Interviewer: The target is an SRPBCC domain-containing protein: MTTTSSRSIRISWKFSHPPVKVWQAWTDSSIVKLWFGSDPNGKVLDAKLDVQVNGSFSVTFANSDGTEFTAQGIYKEVNEPKRLVFTWGWANQPEVNELISLEFSPDGDGTLMTFEQSNIDPSTSMHNYEEGWRSTFQKLERALETINP

The starting minibinder is: PLSEEELLRQLEQFEQQGERYKESLERLKAEGASPEELEERMREYAKAASQEYRQFMAEAQASGVDTSALARRAQDTMFFFYGALQRIRLSQ

Co-folded model of the target and the binder:
């Protein structure tokens, strides 16, 4: 029961770029540095991505007031350019087994990205999570337009 | 050092204050506040929330109890908070 009672968030987002480009934005550290984080005026200070099964990632970013966070996890599935799955957590925390899965499906000349974050702690405000990720995906949209004018 | 119960109360207060900041920004926008006023208020709220977050994280670390679940809640809240304020400010 407890292992199946966790909450999840699903977000579908359309991009006018093909799946290989959206995949690149999630897996190329130089591109991740352009968009990661929910604060539109924040910045990524460091991004280290070892994109392979059992490889790790860490992304350190700052909100515009200078407050820093480091997200980290382990890649569980890497099926370029269709599917990416990794654990999600914060540095210096015990492993909590939250999981992010991404699917990138062709949508005409663009991509439908299906994002799911699962195993979310029941005490967490799901509304804040969803709003934050949507803000983050708007940044991703802008980053894709910058690198593919 | 604070007990786990005191830390939980502080965390809940921090979460509630974040909701009040969002509600305040929504009211200002609905009342026709200028873009400049909204941006200034948002920066003030984000700064205050960040200070409260840093204080909570310091108290949690100093407590000597296992506070990993509480710390994670605070980090999750702060990770998404600023984006939520920006969406309110920039929405129609």
């Amino acid at each position: 029961m407890t292992t199946t009672s966790s909450r999840s968030i699903r977000i579908s987002w359309k991009f006018s770029h093909p799946p290989v480009k959206v995949w690149q934005a999630w897996t190329d550290s130089s591109i991740v540095k352009l968009w990661f984080g929910s604060d539109p005026n924040g910045k990524v200070l460091d991004a280290k991505l070892d994109v392979q099964v059992n490889g790790s990632f860490s992304v350190t970013f700052a909100n515009s007031d200078g407050t820093e966070f480091t997200a980290q996890g382990i890649y569980k599935e890497v099926n370029e350019p269709k599917r990416l799955v990794f654990t999600w957590g914060w540095a210096n925390q015990p492993e909590v087994n939250e999981l992010i899965s991404l699917e990138f499906s062709p949508d005409g000349d663009g991509t439908l990205m299906t994002f799911e974050q699962s195993n979310i702690d029941p005490s967490t405000s799901m509304h804040n999570y969803e709003e934050g990720w949507r803000s983050t995906f708007q940044k991703l949209e802008r980053a894709l337009e910058t690198i593919n004018p | 050092p604070l007990s786990e119960e005191e830390l939980l109360r502080q965390l809940e207060q921090f979460e509630q204050q974040g909701e009040r900041y969002k509600e305040s920004l929504e009211r200002l926008k609905a009342e026709g506040a200028s873009p400049e006023e909204l941006e200034e208020r948002m920066r003030e709220y984000a700064k205050a929330a960040s200070q409260e977050y840093r204080q909570f994280m310091a108290e949690a670390q100093a407590s000597g109890v296992d506070t990993s679940a509480l710390a994670r809640r605070a980090q999750d809240t702060m990770f998404f908070f600023y984006g939520a304020l920006q969406r309110i400010r920039l929405s129609q």

All structures and outcomes here are computed predictions, not measurements.

In the first trial, Ala71 in the binder's third helix only grazes the target's Gln93. Does Ala71Val strengthen binding?

Designer: Yes, it strengthens predicted binding. Valine rests against Gln93, probably because its extra methyl groups bridge a small gap. This variant becomes the template, the best design so far and the basis for the next replacement.

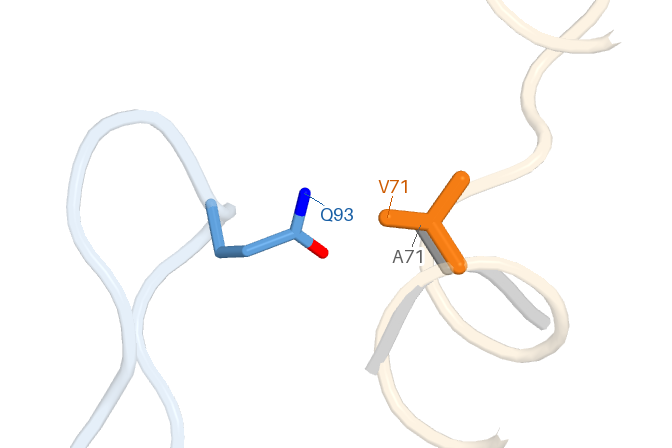
Ala71Val beside target Gln93, with the old side chain gray, the new one orange and target residues blue. Throughout, dashed lines are the polar contacts of just the one model drawn; the text counts only contacts that most of the models share.

Interviewer: Binder Tyr82, in the same helix, lies against target Asp39 and Asn63 and hydrogen-bonds to Asp65. How does Tyr82Phe change binding?

Designer: It boosts modelled binding and is carried forward. Phenylalanine gives up the hydrogen bond but contacts all three loop residues. Nearby, binder Met78 gains a backbone hydrogen bond with target Asn63, and binder Phe79 trades target Trp88 for Phe36 and Gly37. The ring may settle better without a hydroxyl to accommodate.

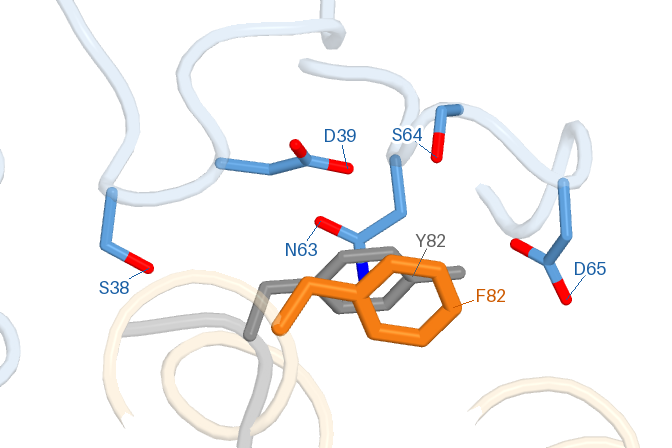
Tyr82Phe among target Asp39, Asn63 and Asp65.

Interviewer: Glu15, in the binder's first helix, just brushes target Ser125. Does Glu15Tyr hurt or help?

Designer: It hurts predicted binding, so the template stands. Tyrosine leans on Ser125 and hydrogen-bonds to it, while binder Phe79 loses target Phe36 and Gly37 and regains Trp88. An added hydrogen bond need not improve the interface as a whole.

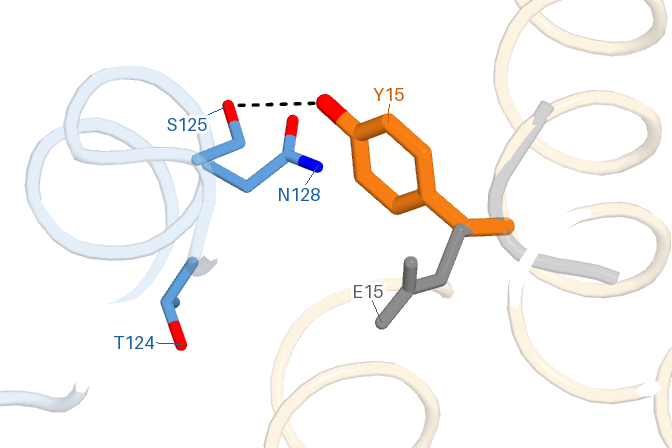
Glu15Tyr near target Thr124, Ser125 and Asn128.

Interviewer: Arg54, in the binder's second helix, forms a salt bridge with target Asp65. Is Arg54Glu positive, negative or null for affinity?

Designer: Strongly negative, by prediction. Glutamate finds no lasting contact with the target. The likely cause is that the salt bridge disappears and a negative charge now faces the aspartate. Arginine stays.

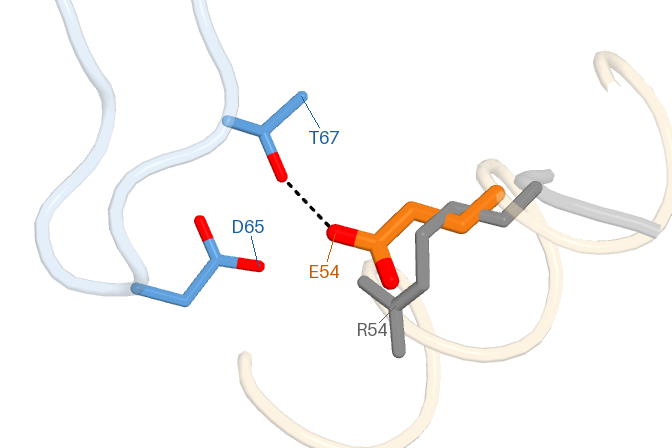
Arg54Glu with target Asp65 and Thr67.

Interviewer: Gly83, in the binder's third helix, sits just within reach of target Ser38, Asp39, Pro40 and Ser135. Would Gly83Val bind better or worse than the template?

Designer: Far worse, the prediction says, and no reliable bound arrangement emerges. The helix probably passes so close to the target here that a branched side chain has no room, so glycine remains.

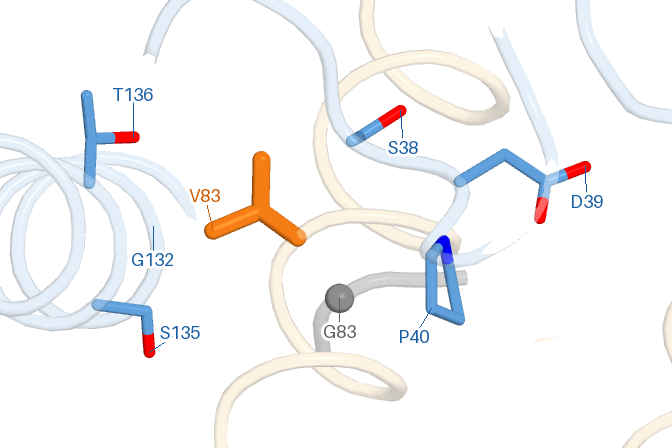
Gly83Val amid target Ser38, Asp39, Pro40 and Ser135.

Interviewer: Earlier in that helix, binder Ser68 rests on Pro94 in a target loop. Does Ser68Asp strengthen binding?

Designer: No, predicted binding gets much weaker, and serine is kept. Aspartate still touches Pro94, so that contact doesn't explain the drop. Its charge may be unwelcome near a target surface that already carries several acidic residues.

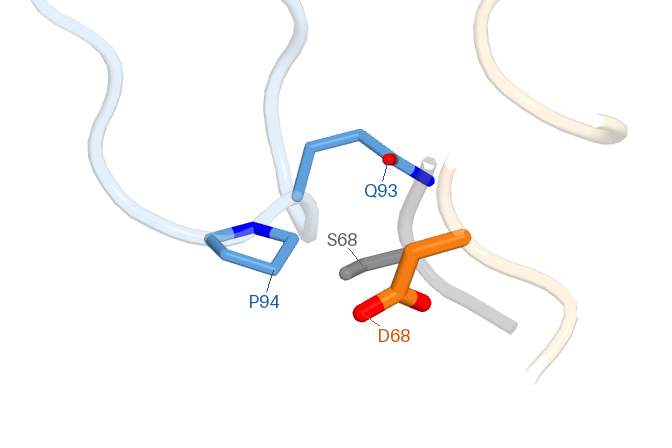
Ser68Asp beside target Gln93 and Pro94.

Interviewer: Binder Gln75, also in the third helix, lies against target Trp90. What does Gln75Ile do to binding?

Designer: It erodes computed binding and is set aside. Isoleucine contacts target Phe69, Trp90 and Gln93, but hydrogen bonds vanish between binder Lys22 and target Asn128, and between binder Met78 and target Asn63. Fitting a side chain that branches near the backbone may nudge the helix at the expense of other contacts.

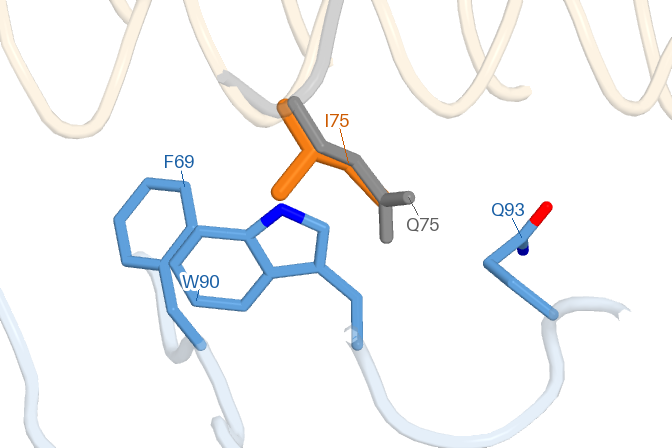
Gln75Ile with target Phe69, Trp90 and Gln93.

Interviewer: Further along the helix, binder Ala84 makes only glancing contact with target Asn128. Say whether Ala84Tyr hurts or helps.

Designer: It hurts badly in the model, so alanine stays. Tyrosine reaches target Glu131, but binder Met78 loses its hydrogen bond with target Asn63, and binder Phe79 loses target Phe36 and Phe69. Some other contacts form, suggesting that the bulky ring shifts how the binder sits.

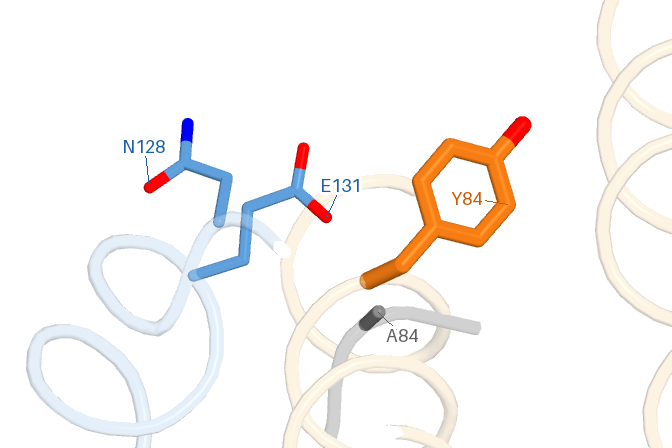
Ala84Tyr near target Asn128 and Glu131.

Interviewer: Back at binder Ser68, against target Pro94, how would you rate Ser68Glu for affinity?

Designer: Negative, by a large predicted margin, and the template is unchanged. Glutamate keeps the Pro94 contact, though binder Met78 again loses its bond with target Asn63. Acids of both lengths fare poorly, which points to their charge, or perhaps to their being larger than serine.

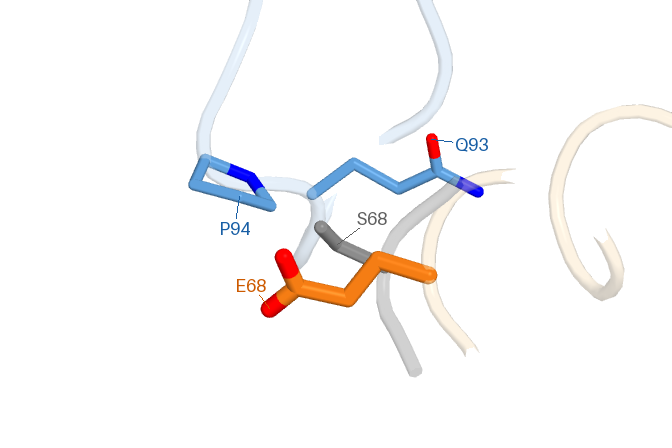
Ser68Glu beside target Gln93 and Pro94.

Interviewer: Phe79, in the binder's third helix, nestles among target Phe36, Gly37, Phe61, Phe69 and Trp90, with a backbone hydrogen bond to Ser38. Would Phe79Met bind better or worse?

Designer: It is expected to bind far worse, and it cannot be placed on the target with confidence. Methionine is hydrophobic too, but its thin, flexible chain probably cannot fill this aromatic pocket as a flat ring does. Phenylalanine is retained.

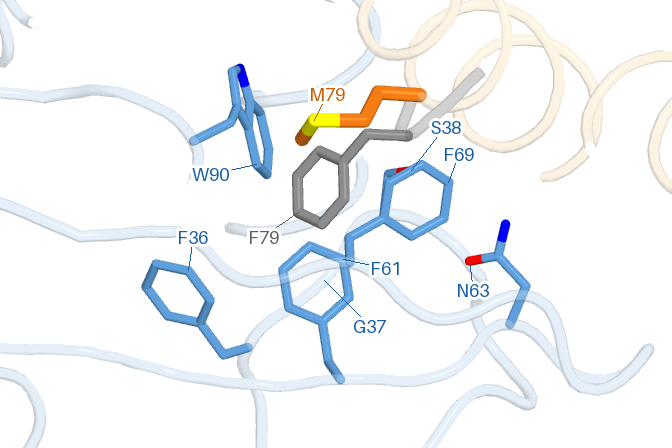
Phe79Met among target Phe36, Phe61, Phe69 and Trp90.

Interviewer: Toward the end of that helix, binder Gln86 contacts target Pro40. Does Gln86Ala strengthen binding?

Designer: No, predicted binding stays about the same, and the template keeps glutamine. Alanine still meets Pro40, and binder Gly83 gains a backbone hydrogen bond with target Ser38. The glutamine's amide appears dispensable.

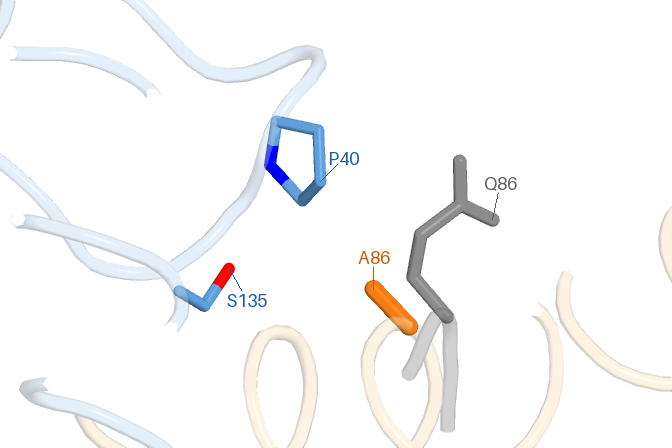
Gln86Ala with target Pro40 and Ser135.

Interviewer: Return to binder Glu15 and its faint contact with target Ser125. How does Glu15Gln change binding?

Designer: It erodes modelled binding, so glutamate stays. Glutamine holds no persistent target contact. Both it and tyrosine remove a negative charge, so that charge may be useful here, perhaps within the binder itself, though the contacts don't show how.

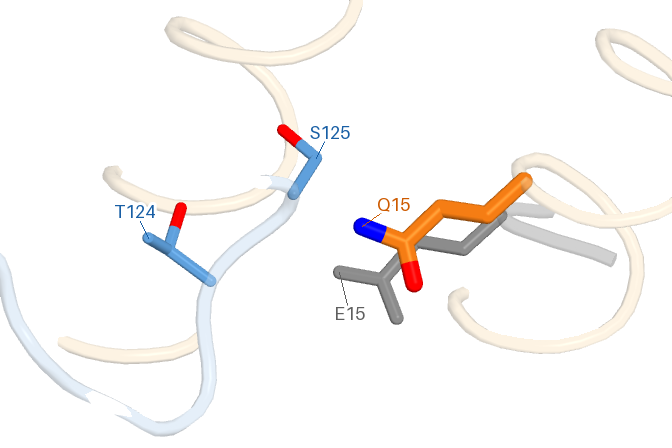
Glu15Gln near target Thr124 and Ser125.

Interviewer: Binder Thr77, midway along the third helix, lightly touches target Ser125 and Asn128. Does Thr77Pro hurt or help?

Designer: It hurts predicted binding severely, leaving no trustworthy model of the complex, and is dropped. Proline lacks the backbone amide hydrogen that a helix relies on, so it probably distorts the helix carrying most of the interface.

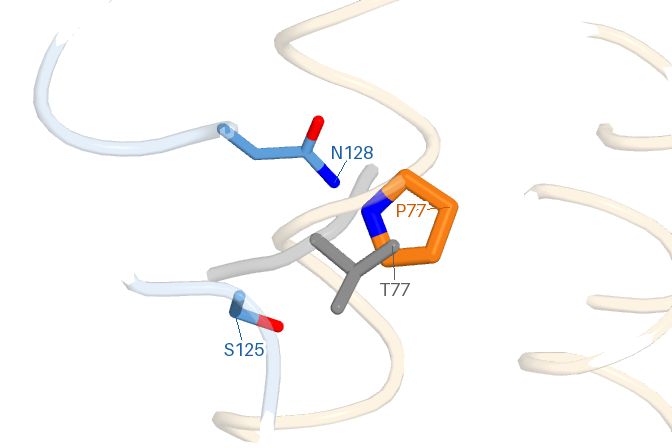
Thr77Pro laid onto the template's pose, near target Ser125 and Asn128.

Interviewer: Ala46, in the binder's second helix, has no consistent contact with the target. Rate Ala46Lys for affinity.

Designer: Positive, according to the prediction, and it joins the template. Lysine only skims target Asn41 and Ser64, which hardly explains the gain. Longer-range attraction to the neighboring target residues Asp39 and Asp65 is one possibility.

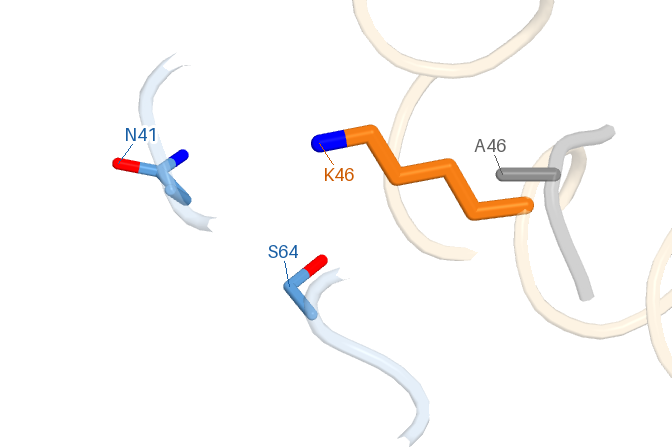
Ala46Lys near target Asn41 and Ser64.

Interviewer: In the same helix, binder Tyr53 leans on Thr67 in a target strand. Would Tyr53Lys bind better or worse than the new template?

Designer: Much worse in the model, so tyrosine remains. Lysine scarcely reaches Thr67, and binder Phe79 slips from target Phe36 and Gly37 toward Trp88. The broad ring seems to cover the strand in a way that a slender, charged chain cannot.

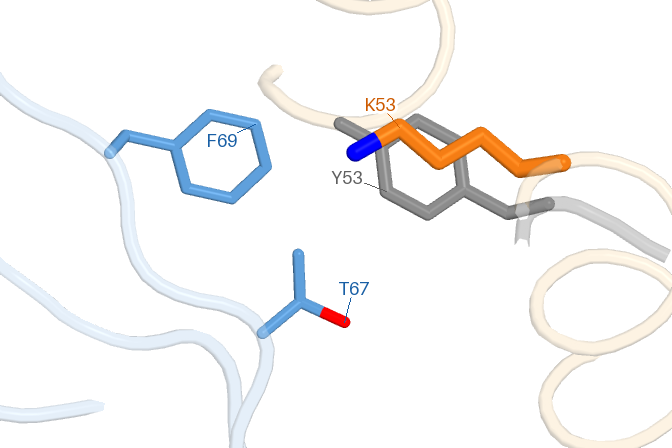
Tyr53Lys with target Thr67 and Phe69.

Interviewer: Binder Phe82 sits against target Asp39, Asn63 and Asp65. Does Phe82Tyr, restoring the starting residue, strengthen binding?

Designer: No, computed binding gets far weaker, and phenylalanine stays. Tyrosine keeps those contacts and regains its hydrogen bond to Asp65, but binder Phe79 exchanges target Phe36 and Gly37 for Trp88. That mirrors the earlier trial here, supporting the idea that accommodating the hydroxyl costs more than its bond returns.

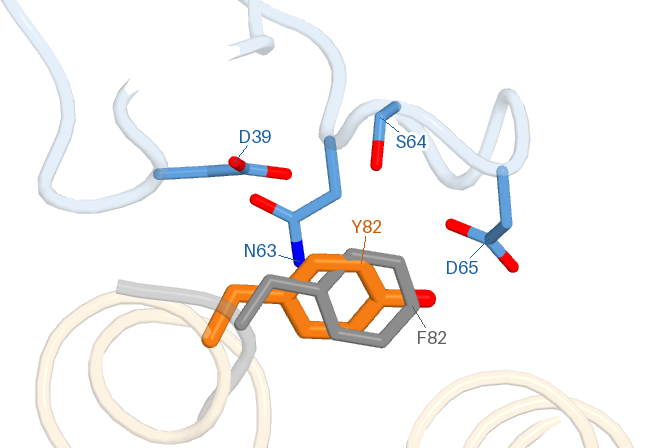
Phe82Tyr among target Asp39, Asn63, Ser64 and Asp65.

Interviewer: Starting from that same ring and its contacts, what does Phe82Leu do to binding?

Designer: It sharply erodes predicted binding and is not kept. Leucine touches target Asp39 and Asn63 but no longer Asp65, and a new salt bridge from binder Lys46 to target Asp39 doesn't make up the difference. The site seems to need the reach of a full ring.

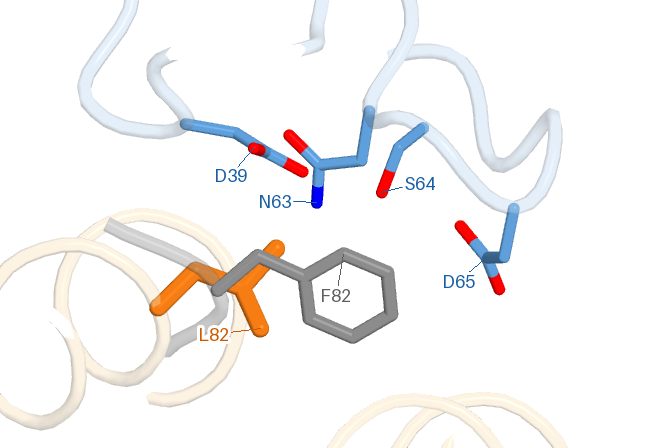
Phe82Leu among target Asp39, Asn63, Ser64 and Asp65.

Interviewer: Phe80, in the binder's third helix, contacts target Ser38, Tyr129, Gly132 and Trp133. Does Phe80Gln hurt or help?

Designer: It helps predicted binding and enters the template. Glutamine still lies against Tyr129 and hydrogen-bonds to the backbone of target Tyr129, Glu131 and Gly132. Elsewhere, binder Tyr53 gains target Phe69 and binder Arg54 bonds to target Thr67, while binder Lys22 and Arg72 lose their links to target Asn128 and Glu98, respectively. The amide probably satisfies backbone groups on the target helix that a ring could only cover.

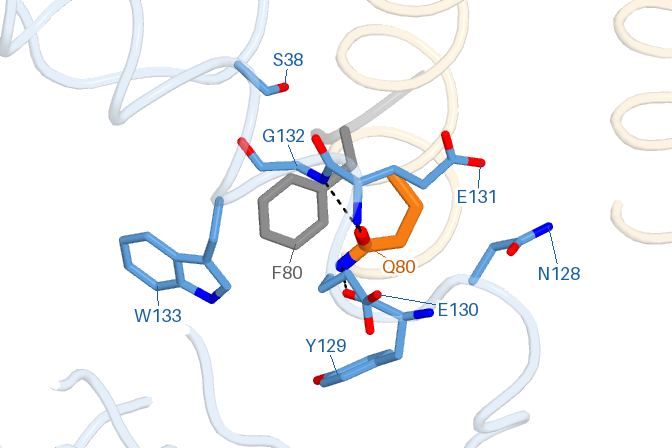
Phe80Gln beside target Tyr129, Glu131, Gly132 and Trp133.

Interviewer: Which design comes out best overall?

Designer: The one combining Ala46Lys, Ala71Val, Phe80Gln and Tyr82Phe. It is predicted to bind far better than the starting design, and its interface is modelled with confidence.

Its sequence is: PLSEEELLRQLEQFEQQGERYKESLERLKAEGASPEELEERMREYKKAASQEYRQFMAEAQASGVDTSALVRRAQDTMFQFFGALQRIRLSQ

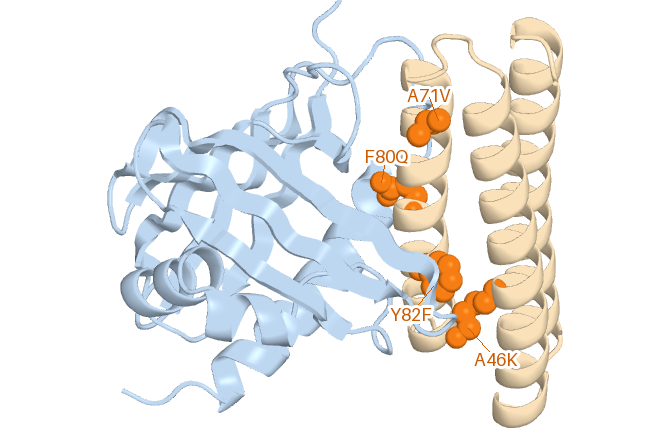
The whole final complex, with the target pale blue, the binder pale orange and side chains that differ from the start as orange spheres.

Interviewer: So what does this target want from a binder?

Designer: The predictions favor an interface carried mainly by the binder's third helix. They favor phenylalanine at 79, in the pocket lined by target Phe61, Trp90 and Trp133, and phenylalanine over tyrosine or leucine at 82, against target Asp39 and Asn63. Polar side chains matter too: glutamine at 80 bonds to the target helix's backbone, and glutamine does better than isoleucine at 75, beside target Trp90. Valine suits 71. Binder Arg72, Asp76 and Arg87 pair with target Asp121, Trp90 and Glu131, respectively, though no trial tests them.

On the binder's second helix, the predictions favor arginine at 54 for target Asp65, tyrosine at 53 over target Thr67 and Phe69, and lysine at 46 near the target's acidic loops. Binder position 15 does best as glutamate among the residues tried, while 86 tolerates alanine.

They argue against acids at binder positions 54 and 68, added bulk at Gly83 and Ala84, and proline in the middle of the third helix. They also favor judging a new contact together with what shifts around it, since several replacements gain contacts and still lower predicted binding.